# Side-chain recognition of an XRE family regulator by a nanobody

A tryptophan on a loop is the most distinctive residue of the site studied here, which belongs to an XRE family transcriptional regulator from Pseudonocardiales. Around it lie leucines, charged helical residues and proline-bearing loops. The binder is a nanobody, and both chains are numbered sequentially, not by an antibody convention.

Target sequence: MSEDWAAVAKAINMRVNELGWRQRELAERSHVSQAIVRELQHHTVERRRSARTLEALSTTLGWHPQHLLAVLQNRTPPHPDEPTDDGHELWSRLDALEQRLAEITDRLEDVQTSLATVVEHVKPKR

Starting nanobody: QVQLVESGGGLVQVGGSLRLSCVVSGSYSRRSIVGWYRQAPGKRREMVADITGDGSTSYAGSVKGRFTISRDNAKKTSYLQMNNVKPEDTGVYYCRLVGLLDYWGQGTQVTVSS

Modelled complex:
Amino acid sequence: MSEDWAAVAKAINMRVNELGWRQRELAERSHVSQAIVRELQHHTVERRRSARTLEALSTTLGWHPQHLLAVLQNRTPPHPDEPTDDGHELWSRLDALEQRLAEITDRLEDVQTSLATVVEHVKPKR
Amino acid sequence: QVQLVESGGGLVQVGGSLRLSCVVSGSYSRRSIVGWYRQAPGKRREMVADITGDGSTSYAGSVKGRFTISRDNAKKTSYLQMNNVKPEDTGVYYCRLVGLLDYWGQGTQVTVSS
């Protein structure tokens, strides 16, 4: 999967500007080195950074810990209130999957009914 | 829908103290950044203090050591404790909640008199 570090840089820069933070504020508050922060903000070196670095920056900027990782992967960032990896998140996702399976089952039954109707229409009428 | 309501503003004498409160109604995330801003007549709105979801605080140089920001996530409330106030602290104080969306309060007037 391609990684969009330019989108990460844009997200960080727009957020810092929105917050009105001073040049070194993000580094100081996230405990990420100023060098790493500048590389990410200016997209001056394309190299992978740890998920912990992106999580630290995300939370410092008032986002969900997975926000910048989602941006990097061109996915919709999670809402700040969404749970992280814990038991409640797992149960919620299982509930959503069960609902989707029920919907798929219903659609399959509809397809089976429609197919049976089609079969009746193509049978020899003699 | 999110609303921010400031309270605690008013007249305070130079060297005095005042405590501002901001109550959020509606959706509130403990991860959101909470801030206090102020605007003096004829000037641009400026940051006074902010506090991140993990409790990191930052202050404008002009208020460091005199003002303290805090938040109580259970009450959806932020506070700005203003000590040793000066004439330049006069202005309209706004609270701000920055999450996915950016919300501002209506503002509360603080007037520092001699």

All structures and outcomes are computed, with each effect inferred by comparing predicted interfaces and none measured.

In the starting model, the binder's CDR1 reaches from the target's tryptophan, W21, to its P65 and P80. CDR2 faces the target's W21, E25 and R29, while CDR3 meets its R15, E18, L19, H79 and P80. Every substitution is made in the binder, on the best design so far.

## 1. Positions 28 and 29

Y to Q at position 28 and S to A at position 29 together give a predicted loss in engagement of the target. In CDR1, Y28 only grazes the target's D81, while S29 rests on its P80. The model cannot place the variant reliably, so its contacts are unknown and neither substitution can be singled out. The starting design is kept.

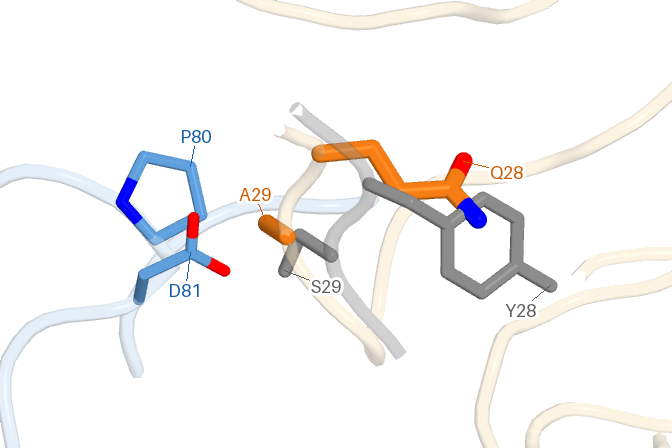
Y to Q at position 28 and S to A at position 29, overlaid on the earlier pose near P80 and D81, with old side chains gray, new ones orange and target residues blue. Each close-up shows one of several predicted models, with close polar atoms joined by dashes; a bond that most other predictions lack is treated as absent in the text.

## 2. Position 50

Per the model, D to E at position 50 probably impairs recognition of the target. D50, in CDR2, hydrogen-bonds to the target's W21 and forms a salt bridge with its R29, despite lying near the like-charged E25. The variant has no dependable docking geometry and is dropped. Since glutamate preserves the charge, its extra methylene may be what upsets this arrangement.

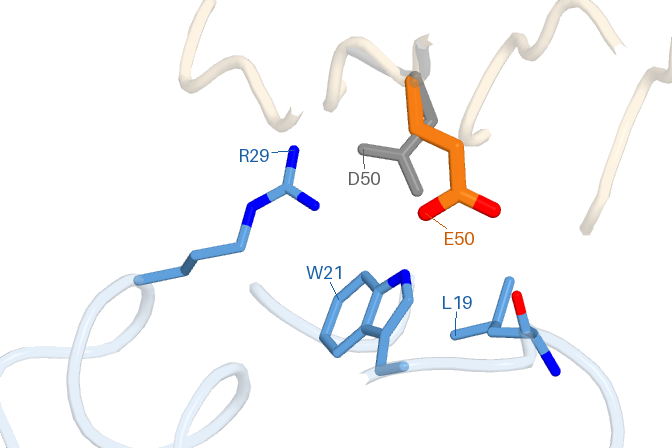
D to E at position 50, overlaid on the earlier pose beside the target's L19, W21 and R29.

## 3. Position 33

With I to H at position 33, the modelled interaction loses strength against the best design so far. I33, in CDR1, sits in a largely nonpolar patch formed by the target's L19, W21, L61 and G62. No convincing complex emerges with histidine, whose flat, polar ring is plausibly a poor match for that surface. Isoleucine stays.

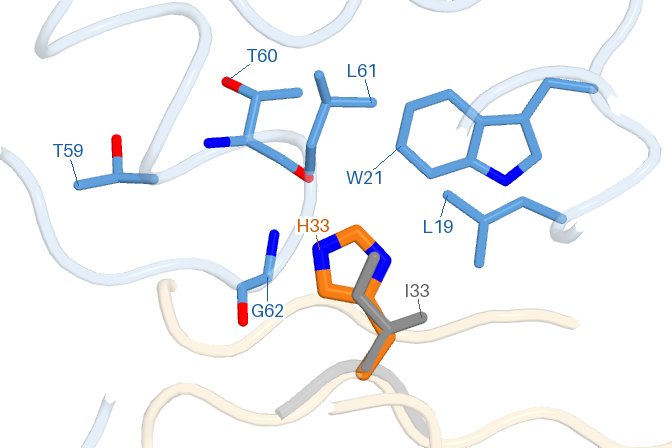
I to H at position 33, overlaid on the earlier pose among the target's L19, W21, T59, T60, L61 and G62.

## 4. Position 32

With S to L at position 32 installed, the nanobody is predicted to be an inferior binder. S32 makes only marginal contact with the target's G62, and the variant's placement is uncertain. So light a contact does not explain the loss, although a larger side chain might disturb CDR1 next to I33. Serine is retained.

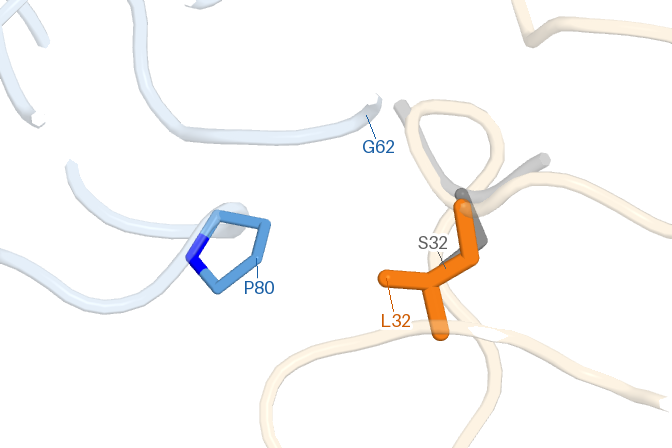
S to L at position 32, near the target's G62 and P80.

## 5. Positions 29 and 52

With S to D at position 29 and T to L at position 52, the predicted affinity falls. Beforehand, S29 lies against the target's P80 and T52, in CDR2, against its W21. The pair adds a charge at one site and nonpolar bulk at the other, but without a reliable structure their effects cannot be separated. The variant is set aside.

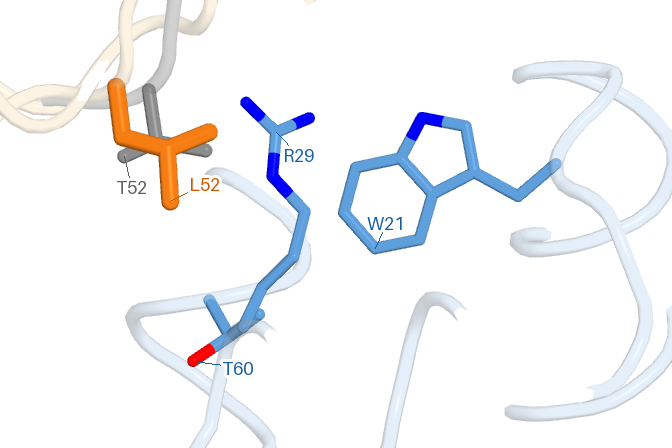
T to L at position 52, beside the target's W21, R29 and T60.

## 6. Positions 31 and 58

Once R to H at position 31 and S to N at position 58 are made, binding is expected to stay about level with the best design so far. In CDR1, H31 keeps the arginine's contact with the target's P65 but lacks its hydrogen bond to the P80 backbone. In CDR2, N58 hydrogen-bonds to the target's E25, as serine does. The lost bond thus appears dispensable in this pairing. The starting design remains the reference.

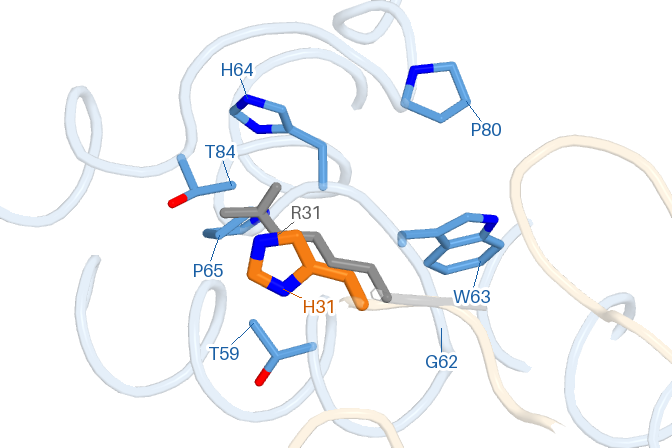
R to H at position 31, with the target's G62, W63, H64, P65 and P80.

## 7. Positions 31 and 58

The predicted outcome of R to Y at position 31 with S to K at position 58 is improved engagement of the target. Y31 gives up the backbone hydrogen bond to the target's P80 but spreads across its W63, H64 and P65, a ring-rich surface suited to an aromatic side chain. K58 trades the hydrogen bond to E25 for glancing contact with the target's E25, E28 and R29, and the binder's L100 loses contact with H79.

The broader packing of tyrosine is the likelier source of the gain, though this trial does not isolate it. Both substitutions are carried forward.

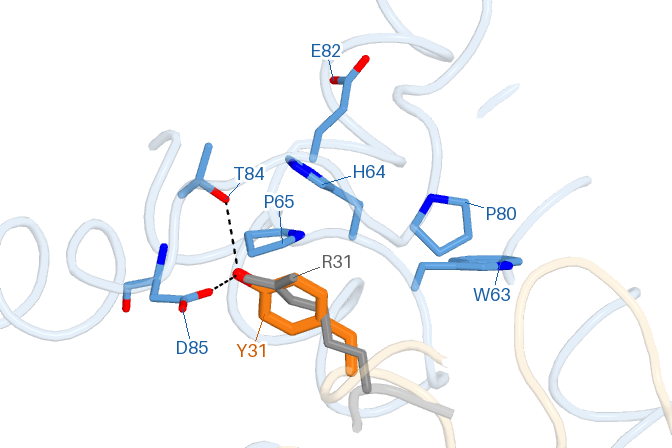
R to Y at position 31, against the target's W63, H64, P65 and P80.

## 8. Position 52

Per the model, T to D at position 52 probably impairs recognition severely. In the best design so far, T52 just brushes the target's R29 and T60. Aspartate might seem a natural partner for that arginine, yet no credible complex results. A second carboxylate close to the binder's D50, on a partly nonpolar surface, may cost more than it returns. The substitution is discarded.

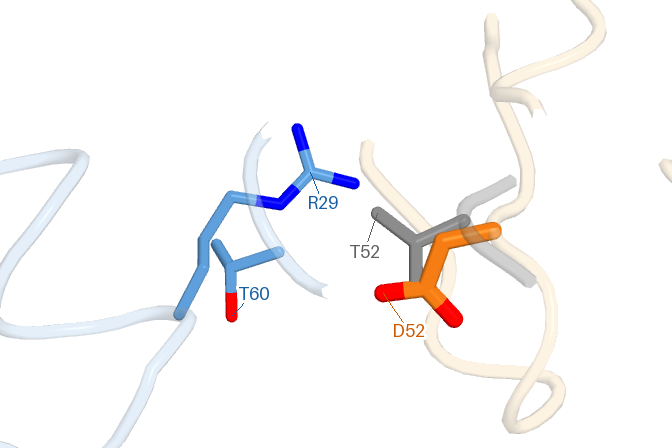
T to D at position 52, overlaid on the earlier pose near the target's R29 and T60.

## 9. Positions 31 and 32

With Y to V at position 31 and S to T at position 32, the modelled interaction loses much of its strength. Y31 covers the target's W63, H64 and P65, whereas S32 scarcely meets G62. The variant cannot be positioned with confidence. Valine is probably too short to replace the ring, but the added branch at position 32 may also contribute. Neither is kept.

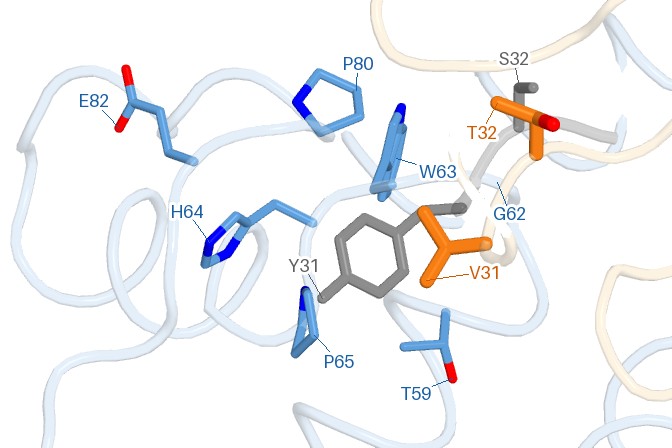
Y to V at position 31 and S to T at position 32, along the target's G62, W63, H64 and P65.

## 10. Position 29

With S to D at position 29 installed, the nanobody is predicted to be a superior binder. At this stage S29 both touches the target's P80 and hydrogen-bonds to its backbone, and aspartate keeps only the packing. Elsewhere, the binder's Y31 gains contact with P80, and its V98 with the target's R15.

Since D29 forms no salt bridge, the benefit may come from a small shift in how the binder sits. It is carried forward, having fared differently in trial 5, where it accompanied L52 and lacked Y31 and K58.

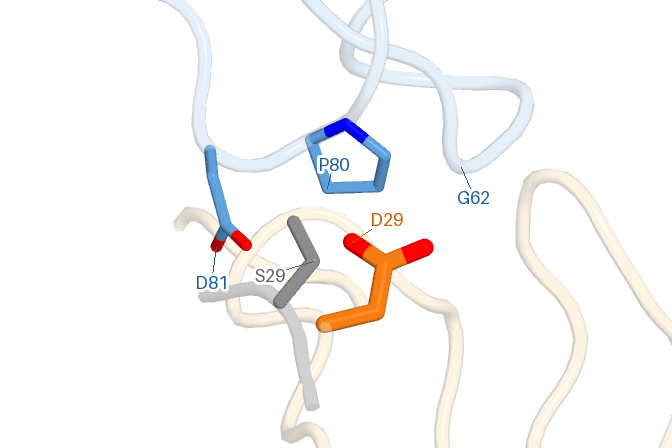
S to D at position 29, near the target's G62, P80 and D81.

## 11. Position 100

With L to Y at position 100, the predicted affinity falls. L100, in CDR3, lies on the target's P80, and tyrosine reaches H79 as well. However, the binder's V98 loses its contact with the target's R15. The ring may gain its local contact by displacing the rest of CDR3. Leucine stays.

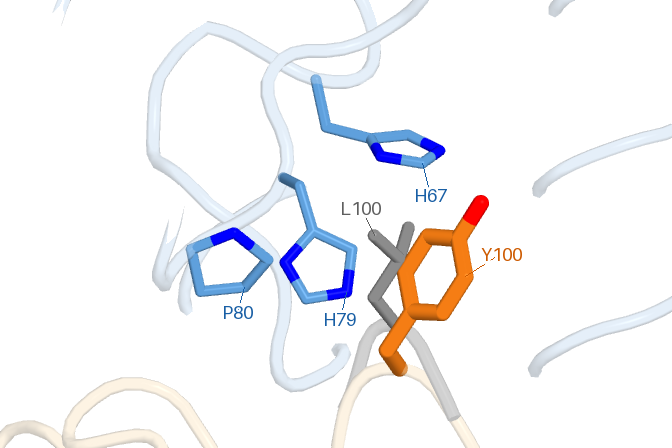
L to Y at position 100, beside the target's H67, H79 and P80.

## 12. Positions 56 and 100

Once S to T at position 56 and L to I at position 100 are made, binding is expected to decrease sharply. S56, in CDR2, hydrogen-bonds to the target's R29 through both backbone and side chain, while T56 holds no lasting contact. I100 still meets the target's P80, but V98 separates from R15. The binder's K58 also leaves the target's E25 and lies near the like-charged R29.

Both substitutions introduce a branch next to the backbone, which may unsettle their loops. Their shares of the loss are unresolved, and both are dropped.

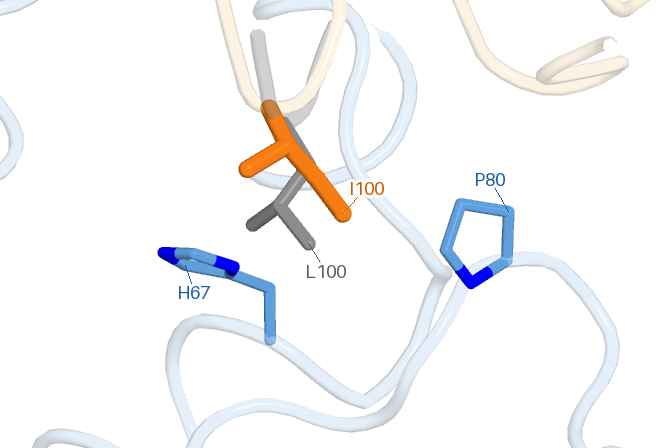
L to I at position 100, near the target's H67 and P80.

## 13. Positions 33 and 58

The predicted outcome of I to W at position 33 with K to S at position 58 is a large loss of engagement. I33 occupies the target's L19, W21, L61 and G62 patch, and K58 lies against its E25. The model finds no trustworthy arrangement for the variant. Serine at position 58 is accommodated in the starting design, so suspicion falls on the bulk of tryptophan, without proof. The variant is not retained.

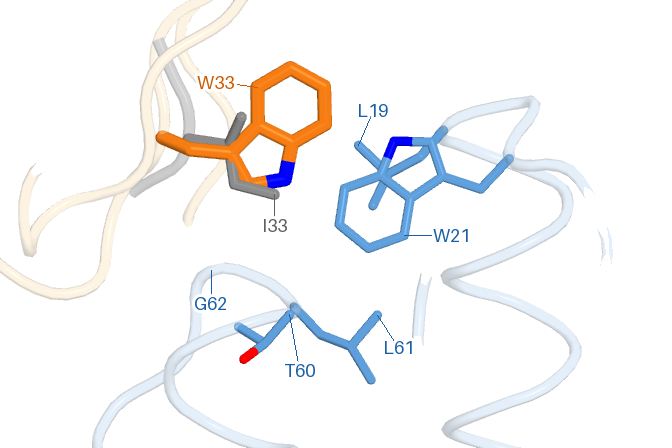
I to W at position 33, overlaid on the earlier pose among the target's L19, W21, T60, L61 and G62.

## 14. Positions 34 and 52

Per the model, V to A at position 34 with T to L at position 52 probably enhances recognition. Neither residue at position 34, in CDR1, makes steady contact with the target. Where T52 only skims the target's R29 and T60, L52 packs against both and against W21.

Leucine plausibly fills the space between the indole ring and the aliphatic part of the arginine, although alanine could help indirectly. D29 and L52 are also paired in the losing variant of trial 5, so their value evidently depends on the surrounding sequence. A34 and L52 are carried forward.

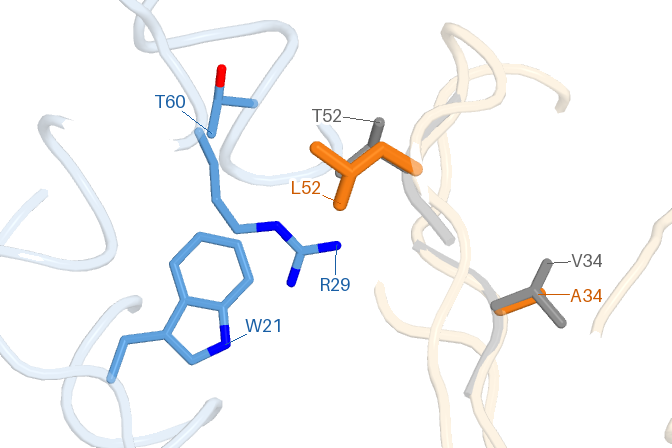
T to L at position 52 and V to A at position 34, with the target's W21, R29 and T60.

## 15. Position 31

With Y to R at position 31, the modelled interaction is far weaker than that of the best design so far. Y31 now spans the target's W63, H64, P65 and P80, and restoring the original arginine leaves the complex poorly defined. This single substitution shows how much the present design relies on tyrosine, probably because a flexible, charged chain cannot reproduce its broad packing. Y31 stays.

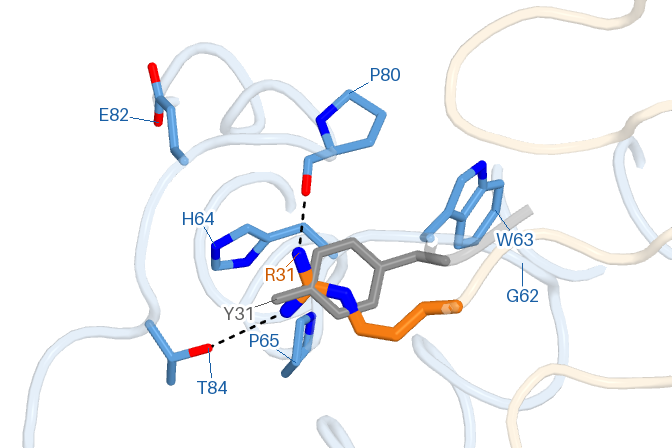
Y to R at position 31, among the target's W63, H64, P65 and P80.

## 16. Position 100

With L to I at position 100 installed alone, the nanobody is predicted to be a markedly inferior binder. L100 here contacts the target's H79 and P80, whereas its isomer yields no assured binding mode. Together with trials 11 and 12, this suggests that the site depends on side-chain shape as well as hydrophobicity. Leucine is kept.

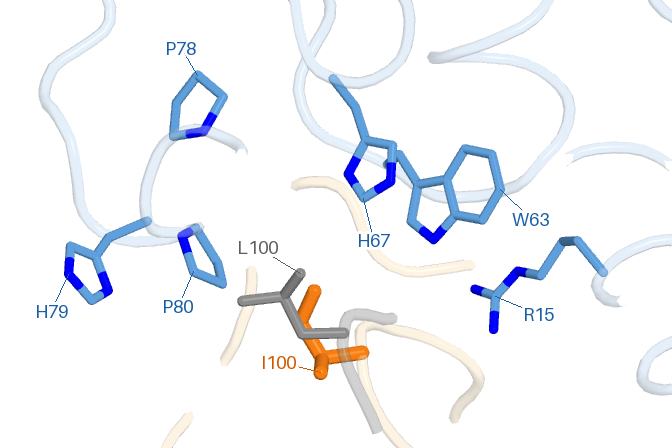
L to I at position 100, near the target's H67, P78, H79 and P80.

## 17. Positions 33 and 50

With I to N at position 33 and D to I at position 50, the predicted affinity falls steeply. The first puts a polar amide where isoleucine meets the target's L19, W21, L61 and G62. The second removes the charge that pairs with the target's R29, though it also removes a like charge near E25. The model does not settle on a complex, and either change could be responsible. Neither is adopted.

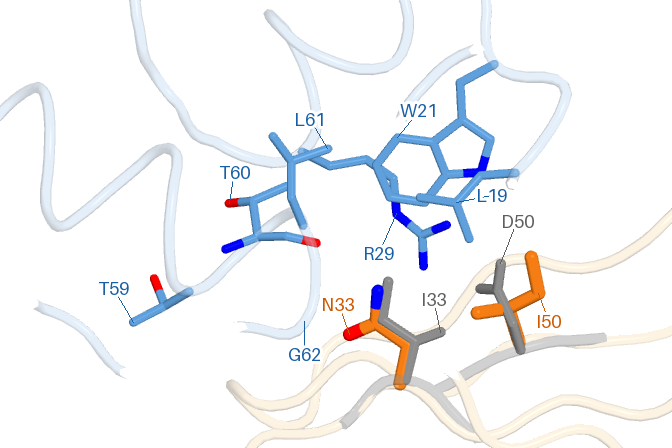
I to N at position 33 and D to I at position 50, overlaid on the earlier pose near the target's L19, W21, R29, L61 and G62.

## The resulting design and the preferences of the site

The best design overall comes from trial 14 and differs from the start by D29, Y31, A34, L52 and K58. Its interface is modelled with confidence, and it is predicted to bind far better than the starting nanobody.

Final sequence: QVQLVESGGGLVQVGGSLRLSCVVSGSYDRYSIAGWYRQAPGKRREMVADILGDGSTKYAGSVKGRFTISRDNAKKTSYLQMNNVKPEDTGVYYCRLVGLLDYWGQGTQVTVSS

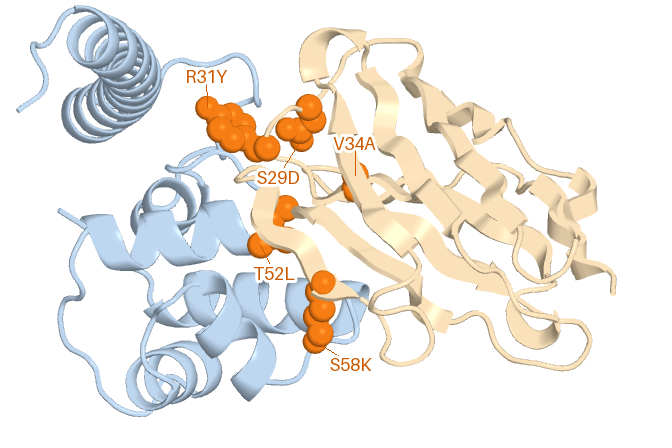
The final complex, with the target pale blue, the binder pale orange and the side chains that differ from the start as orange spheres.

The predictions favor a binder with closely fitted packing at four positions. Isoleucine at position 33 suits the target's L19, W21, L61 and G62, and tyrosine at position 31 covers its W63, H64, P65 and P80. Leucine at position 100 meets the target's H79 and P80. Leucine at position 52, in the final sequence context, joins its W21, R29 and T60.

Around this core, they favor a short acidic side chain at position 50 for the target's R29 and, alongside Y31 and K58, aspartate at position 29 beside its P80. K58 forms a salt bridge with the target's E25 in the final model, though its own contribution is never isolated. In CDR3, R96 hydrogen-bonds to the backbone of the target's E18, V98 lies on its R15 and L19, and the G99 backbone bonds to R15. These positions are untested, as is the binder's D102 near the like-charged E18.

The predictions disfavor polar or bulky replacements at position 33, loss of the ring at position 31, enlargement at position 32 and aspartate at position 52. They also warn against seemingly conservative exchanges, notably glutamate at position 50 and isoleucine at position 100, where matching the chemical class appears insufficient without matching the shape.